User: The target is leucine carboxyl methyltransferase 1 from Saprolegniaceae.

Target sequence: MESSLENDTSVQETASDAAACKLSAVRLGYWEDPFASMFAKPNRKMPIINRGYYARARSIELLIHRFFATPVATPSGGGNQPHTRQVIVLGAGQDSMFFRLKTQHPDLLATTMYVELDFPAVTRSKVRLCRRHKVLADALGPVETNETELKAQGYALLACDLRDLKTVQSKLATARINPQLPTLILSECVLCYMNAEDSLPLLSWIGASFADAAVVVYEQIRPHDAFGQTMVENIHMRGCDLKSIFSCVATILCFPPRHCRYPEADDQRRRFLDVGFAHVDCWDMNKVYYEYLDVTERKQKERLELFDEVEEFHMLQGHYCLVVASKQATSSIGDAVRLTANESSGVPPALSST

Starting minibinder sequence: RRRRRRRRRRRRIFRILDLLSSDDIDDDTFVELAFELIELFKESGGSSILLSWLASLIKRRSGSLDPDFVESLMSEVAGFSSDFFDIFFI

A model of the two together, with the target as the first chain:
């Protein structure tokens, strides 16, 4: 028997690390998430981790909110769809965003299909947490579950290996995903762990099949410089101890010469352009943090902790990127799901008084 | 003042890391600078990310260094924190 128990433990530990970092940042006031404590135990992290997660979580949250704020047309001639927009999260882990949206925007989720995909070990753990915590169970309402999967109104937690495209397609079909509907696709530190031979078919299918889609990706870049080599070595040491044949194959960035096909931001842009996305932005996380996040908010968050490691923060943020791609350059989804650069004063234009 | 000394120490730390990253220094100089960097970390309470960077530099050069120096250097680095590598998962 292959190392299924070792693989399950290792996959759960990797998902748990991200949840613990999010809880640390939330507890310190970097953003609001009343559900974060249900997915992790308190473990205060270093200021550089909390600030890094603020940049990651807030930028993705802004894009999600812009997706939901955009009016979507009712499909003409085909009004039998059970939902009008879709969110697909690739490798969701222990993410709380569905529950945050359900509480804050229940009417929008009434017309949305929100799908999370991950390995069976991760989804099994999340099913258990959703059953254990009354607040999560109440947010879901009536559910249909098995050991590794959960379906509720407007939500599906589905177990699959993203390298198996046929299974991904089959699982999405069980959630009634329709590629003709407006779709947001999210991937946080997932595609970078796949060989290009596995991730390219997935991205090619998304690009060819989804008529009006935005894709948001957060992952590592610049593995070849001195700091980047250290980053890759450390991720490899933590990931390769998992010993699962599926985990080892999924850890694409472990050794730079073999597995780092998209090292730079421009390579990430070209990756998505080549599979049919008409507009693609890619920035390192320093650019996101300083040029795209709201300056007033950012400066408020910078006062939450004493922060000595500015040079280290810049090195680290220079080795992560945010990709924002849209299938159509001029659709309402494609125009809305973007970050807007700050002016030189750092104050974004005021929104309407609503 | 304390702030000015800290900034001077951090400039030296980054200068040493740049030198250790260079292919232009010999093994004796590498070892001397690596131990100096460890002492600077002891004075300032080293950064987890910079300790990880130092550990990687030592590992990459270990094939040409005296094994006793490699063992001593890695032992010093290991003494700083059990949370040594968590920072790379943001």
């Amino acid at each position: 028997m292959e190392s299924s128990l070792e693989n399950d433990t290792s996959v759960q530990e990797t998902a748990s690390d991200a949840a613990a970092c999010k809880l640390s940042a939330v507890r310190l006031g970097y953003w609001e998430d009343p559900f974060a404590s249900m997915f992790a135990k308190p473990n205060r992290k270093m200021p550089i981790i909390n600030r890094g997660y603020y940049a990651r979580a807030r930028s993705i949250e802004l894009l999600i909110h812009r997706f939901f704020a955009t009016p979507v047309a009712t499909p003409s001639g085909g009004g039998n769809q059970p939902h009008t927009r879709q969110v697909i999260v690739l490798g969701a882990g222990q993410d709380s965003m569905f529950f945050r949206l359900k509480t804050q925007h229940p009417d929008l989720l009434a017309t949305t299909m929100y799908v999370e995909l991950d390995f069976p070990a991760v989804t099994r753990s999340k099913v258990r947490l959703c059953r254990r915590h009354k607040v999560l169970a109440d947010a879901l309402g009536p559910v249909e579950t098995n050991e590794t999967e959960l379906k509720a109104q407007g939500y599906a937690l589905l177990a699959c290996d993203l390298r198996d495209l046929k299974t991904v397609q089959s699982k999405l079909a069980t959630a009634r995903i329709n590629p003709q509907l407006p779709t947001l696709i999210l991937s946080e530190c997932v595609l970078c762990y796949m060989n290009a031979e596995d991730s390219l078919p997935l991205l090619s299918w998304i690009g060819a099949s989804f008529a009006d889609a935005a894709v948001v990706v957060y992952e590592q870049i610049r593995p070849h410089d001195a700091f980047g080599q250290t980053m890759v070595e450390n991720i490899h040491m933590r990931g390769c101890d998992l010993k699962s044949i599926f985990s080892c194959v999924a850890t694409i960035l472990c050794f730079p010469p073999r597995h780092c096909r998209y090292p730079e931001a421009d390579d990430q842009r070209r990756r998505f352009l080549d599979v049919g996305f008409a507009h693609v932005d890619c920035w390192d996380m320093n650019k996101v943090y300083y040029e795209y996040l709201d300056v007033t908010e950012r400066k408020q968050k910078e006062r939450l902790e004493l922060f000595d490691e500015v040079e280290e923060f810049h090195m680290l943020q220079g080795h992560y990127c945010l990709v924002v791609a849209s299938k159509q350059a001029t659709s309402s989804i494609g125009d809305a799901v973007r970050l807007t650069a700050n002016e030189s004063s750092g104050v974004p234009p005021a929104l309407s008084s609503t | 003042r304390r702030r000015r000394r800290r900034r001077r120490r951090r400039r030296r730390i980054f200068r040493i890391l740049d030198l250790l990253s260079s292919d232009d220094i010999d093994d004796d100089t590498f070892v001397e600078l690596a131990f100096e960097l460890i002492e600077l970390f002891k004075e300032s309470g080293g950064s987890s990310i910079l300790l990880s960077w130092l550990a990687s530099l030592i590992k990459r050069r270990s094939g040409s260094l005296d094994p006793d120096f490699v063992e001593s250097l890695m032992s010093e680095v290991a003494g700083f924190s059990s949370d040594f590598f968590d920072i790379f998962f943001i």

Advisor: All structures and outcomes here are computed, and none has been checked by experiment.

User: The first trial is Trp53Tyr, in the binder's third helix, where tryptophan rests against the target's Ala226 and Met315. What happens?

Advisor: The modelled interface improves greatly, and this becomes the running best. Tyrosine keeps those neighbors and also reaches the target's Phe227 and Thr230. The smaller ring probably fits this mostly nonpolar patch better than the bulky indole.

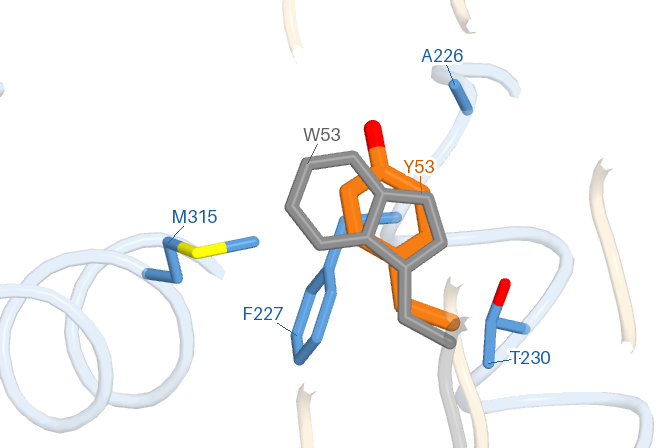
Trp53Tyr beside the target's Ala226, Phe227, Thr230 and Met315, with the old side chain gray, the new one orange and target residues blue. Throughout, dashed lines are the polar contacts of just the one model drawn; a bond that most other predictions lack is treated as absent in the text.

User: One helical turn along, Leu57 only grazes the target's Ala226. What about Leu57Phe?

Advisor: Predicted affinity falls, so leucine stays. The ring does settle against Ala226, but the binder's Ser52 loses its hydrogen bond to the target's Asn234, and its Arg60 no longer lies against Gln229. The added bulk may nudge the helix out of position.

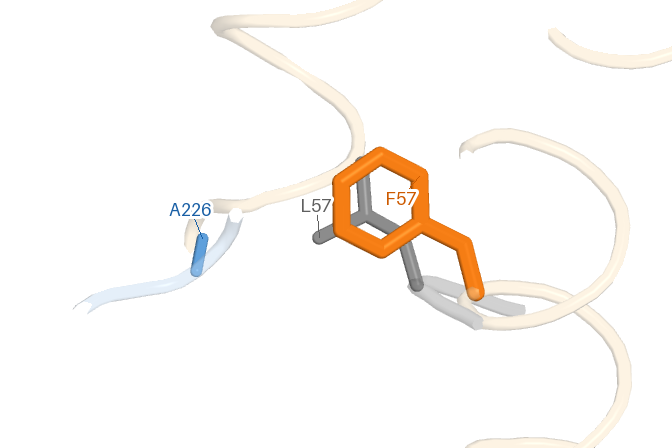
Leu57Phe near the target's Ala226.

User: Next come Ser52His and Phe89Arg together. Ser52 hydrogen-bonds to the target's Asn234. Phe89, in the binder's tail, touches the target's Thr14, Ile235, Arg238 and Cys240, with a backbone hydrogen bond to the target's Tyr53.

Advisor: The calculation favors the pair, and both changes join the running best. His52 lies against the target's Thr230 and Asn234. Arg89 occupies a different site, among the target's Gly52, Tyr53 and Tyr320, hydrogen-bonding to Tyr218 and Gln317 and, through its backbone, to Gln220 and Tyr320. The repositioned tail may help, but this trial cannot credit either change alone.

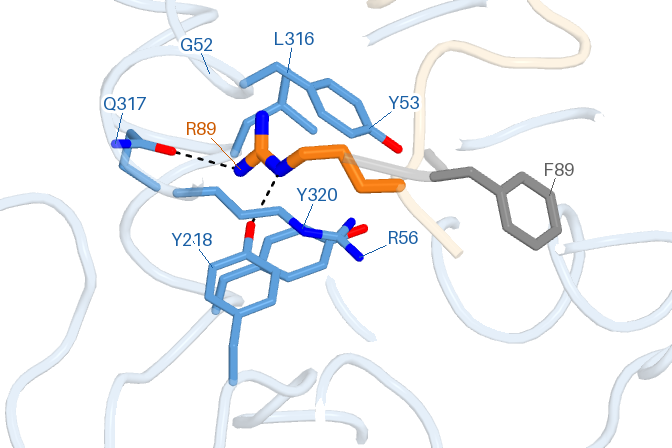
Phe89Arg with the target's Gly52, Tyr53, Tyr218, Gln317 and Tyr320.

User: In the binder's first helix, Phe14 sits against the target's Glu311, Glu312 and Met315. How does Phe14Leu fare?

Advisor: The modelled interface deteriorates sharply, and phenylalanine is kept. Leucine touches only Glu311, while the binder's Ser47 loses its hydrogen bond to the target's Glu309. Leucine seems too small to cover both the methionine and the carbon stems of the glutamates.

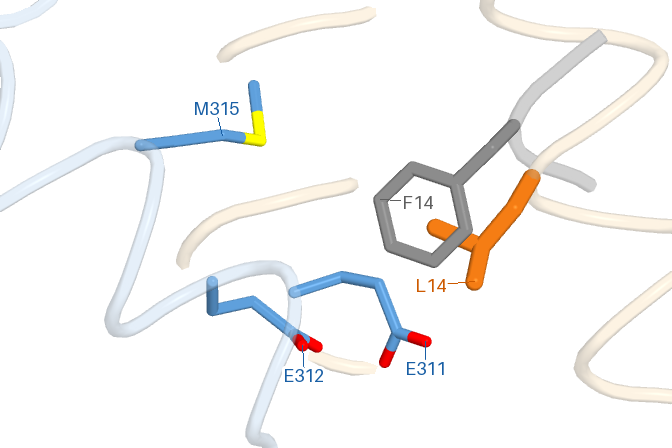
Phe14Leu beside the target's Glu311, Glu312 and Met315.

User: Nearby, Arg10 forms salt bridges with the target's Glu311 and Glu312. What does Arg10Tyr do?

Advisor: It is expected to reduce affinity and is dropped. Tyrosine touches both glutamates and hydrogen-bonds to Glu312, but the binder's Arg6 loses its salt bridge to Asp308, and its Phe14 loses contact with Glu312. The stiff ring may disturb these neighbors.

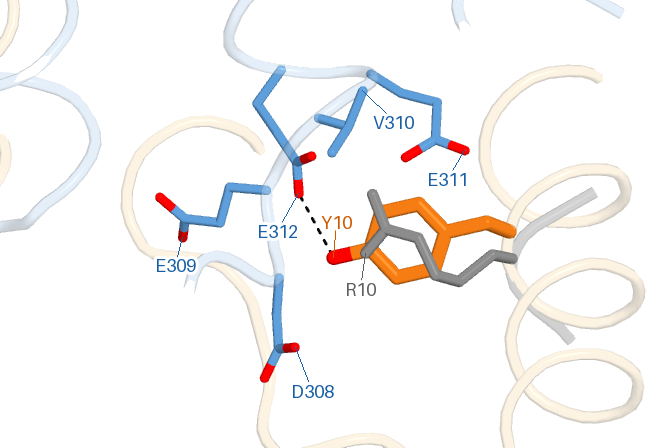
Arg10Tyr by the target's Asp308 to Glu312 stretch.

User: Lys59, in the binder's third helix, has no lasting contact with the target. And Lys59Arg?

Advisor: Predicted affinity is essentially unchanged, so the running best stands. Arginine gains a salt bridge to the target's Glu233. Such a pair may be worth little if water competes for it, and the binder's Arg60 already engages that glutamate.

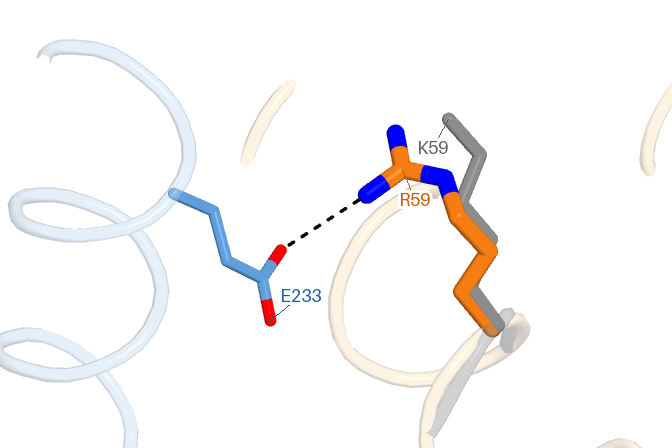
Lys59Arg near the target's Glu233.

User: What about Phe84Asn in the binder's tail, where the ring just brushes the target's Asn234?

Advisor: The calculation shows no real preference, and Phe84 remains. Asparagine only skims the target's Gly239. The binder's Leu51 and His52 gain contact with Leu242, while its Arg60 loses a hydrogen bond to Gln229. Position 84 appears peripheral to the interface.

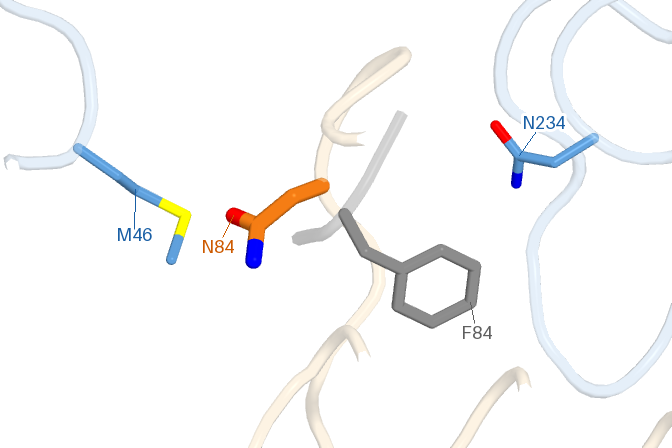
Phe84Asn with the target's Met46 and Asn234.

User: Now Tyr53Arg with Arg89Tyr. The binder's Tyr53 touches the target's Ala226, Phe227, Thr230 and Met315. Arg89 lies among the target's Gly52, Tyr53 and Tyr320, bonding to Tyr218, Gln220, Gln317 and Tyr320.

Advisor: The pair is strongly disfavored by the calculation and is discarded. The binder cannot be placed reliably, so no new contacts can be described. A charge in the nonpolar patch could be costly, as could a rigid ring at position 89, but the two effects cannot be separated.

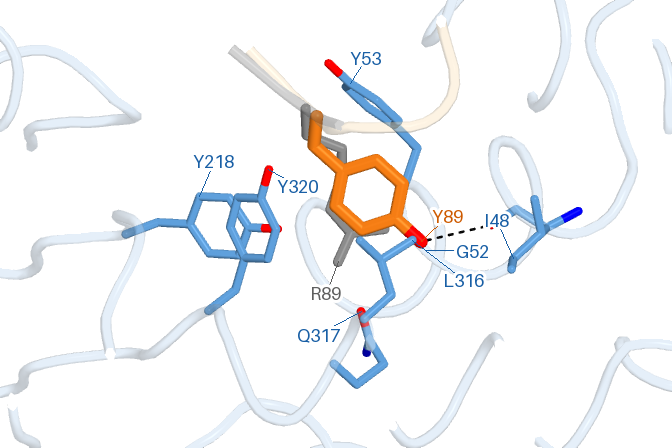
Arg89Tyr with the target's Gly52, Tyr53, Tyr218, Gln317 and Tyr320.

User: What if the binder's Tyr53, against the target's Ala226, Phe227, Thr230 and Met315, changes alone, as Tyr53Phe?

Advisor: The modelled interface holds about level, and tyrosine stays. Phenylalanine keeps all those contacts except Thr230. The hydroxyl therefore looks dispensable, and the earlier gain over tryptophan probably reflects the size and shape of the ring.

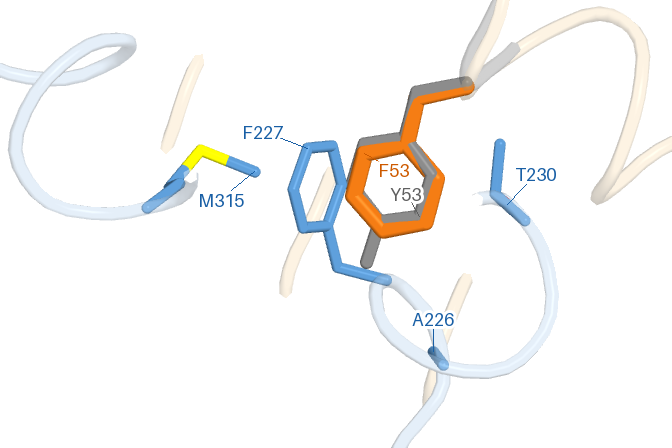
Tyr53Phe beside the target's Ala226, Phe227, Thr230 and Met315.

User: Arg89Ser removes the long side chain that hydrogen-bonds to the target's Tyr218 and Gln317. What follows?

Advisor: Predicted affinity hardly moves, and the running best keeps arginine. Serine hydrogen-bonds to the target's Tyr53, still touches Tyr320, and preserves the backbone bonds to Gln220 and Tyr320. The backbone may matter more here than the charge. His52 may thus have contributed to the earlier joint gain, though removing Phe89 could also explain it.

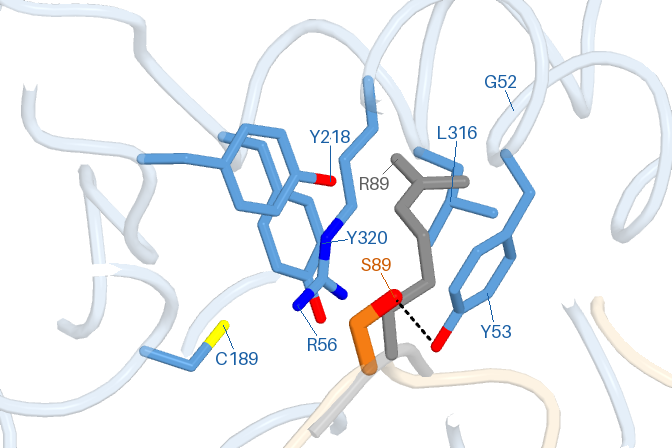
Arg89Ser with the target's Gly52, Tyr53, Tyr218 and Tyr320.

User: Arg60, in the binder's third helix, hydrogen-bonds to the target's Gln229, Thr230 and Ala226 backbone, and forms a salt bridge with Glu233. How about Arg60Phe?

Advisor: The calculation disfavors it, so arginine is retained. Phenylalanine lies against the target's His224, Asp225, Ala226 and Gln229 but cannot make those polar bonds. Farther away, the binder's Ser47 loses its hydrogen bonds to Glu309 and Glu312. The arginine network likely helps hold the helix in place.

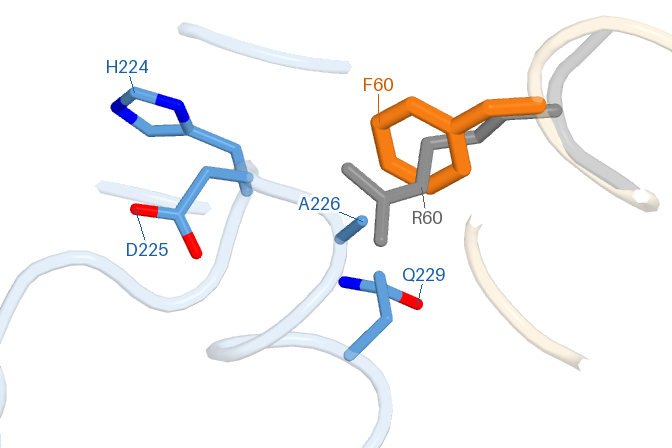
Arg60Phe near the target's His224, Asp225, Ala226 and Gln229, with the old binder laid onto the new pose.

User: Back at the binder's Arg10, with its salt bridges to the target's Glu311 and Glu312, what does Arg10Val do?

Advisor: Expected affinity stays about the same, and the change is not adopted. Valine touches only Glu311, and the binder's Ser47 loses its bond to Glu312. The salt bridges appear expendable, so tyrosine's penalty more likely comes from its bulk than from the missing charge.

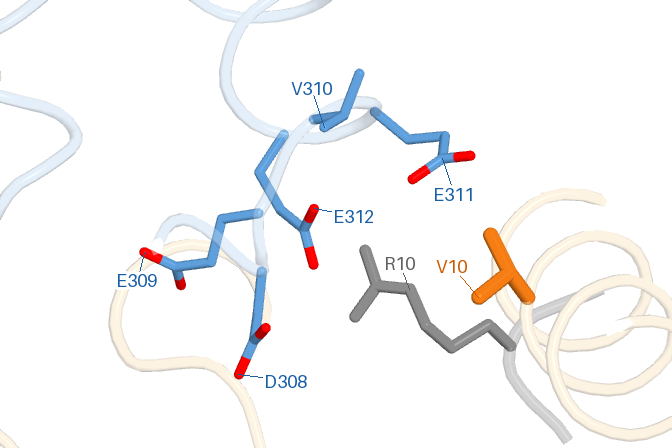
Arg10Val by the target's Asp308 to Glu312 stretch.

User: Next, Lys59Arg is combined with Asp86Glu. Lys59 has no stable target partner, and Asp86, in the binder's tail, forms a salt bridge with the target's Lys45.

Advisor: The modelled interface is neither better nor worse, and neither change is kept. Arg59 again pairs with the target's Glu233. Glu86 keeps the bridge to Lys45 but comes close to the target's similarly charged Asp17. Since Lys59Arg alone is neutral, the longer acid probably makes little net difference.

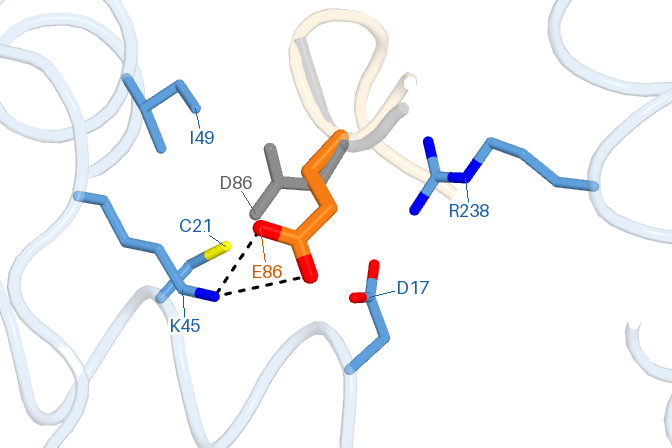
Asp86Glu among the target's Asp17, Lys45 and Arg238.

User: And Phe14Arg with His52Phe? Phe14 covers the target's Glu311, Glu312 and Met315, while His52 touches its Thr230 and Asn234.

Advisor: Predicted affinity falls steeply, and both changes are rejected. Arg14 forms a salt bridge with Glu311 but leaves Glu312 and Met315. Phe52 makes only a backbone hydrogen bond to Thr230, and the binder's Ile49 loses contact with Leu316. The result echoes Phe14Leu, suggesting that the lost ring matters, though His52Phe may share the blame.

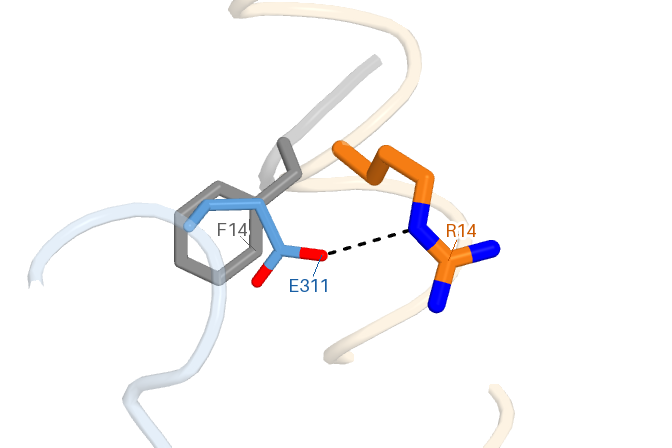
Phe14Arg beside the target's Glu311, with the old binder laid onto the new pose.

User: Which design comes out best overall?

Advisor: The one carrying Ser52His, Trp53Tyr and Phe89Arg. The calculation favors it strongly over the start, and its interface is predicted with confidence.

Final sequence: RRRRRRRRRRRRIFRILDLLSSDDIDDDTFVELAFELIELFKESGGSSILLHYLASLIKRRSGSLDPDFVESLMSEVAGFSSDFFDIFRI

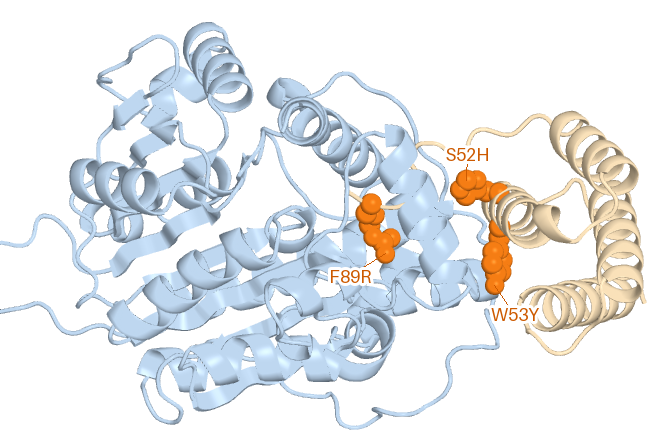
The final complex, with the target pale blue, the binder pale orange and the side chains that differ from the start as orange spheres.

User: What does this target want from a binder?

Advisor: The predictions favor aromatic rings on either side of the target's Met315: phenylalanine at binder position 14, also covering Glu311 and Glu312, and tyrosine or phenylalanine at 53, against Ala226 and Phe227. They favor arginine at 60 for the polar groups of the target's Gln229, Thr230 and Glu233. Histidine at 52 is supported only jointly with the change at 89, where arginine and serine serve equally and both keep backbone bonds to the target's Gln220 and Tyr320. The binder's Ile49, Phe88 and Ile90 supply further nonpolar contacts, though no trial tests them.

The calculation argues against tryptophan at 53, losing the ring at 14, aromatic replacements at 10, 57 or 60, and combining Tyr53Arg with Arg89Tyr. Positions 59, 84 and 86 tolerate the changes tried, and adding a salt bridge at 59 or giving up those at 10 for valine leaves predicted affinity much the same.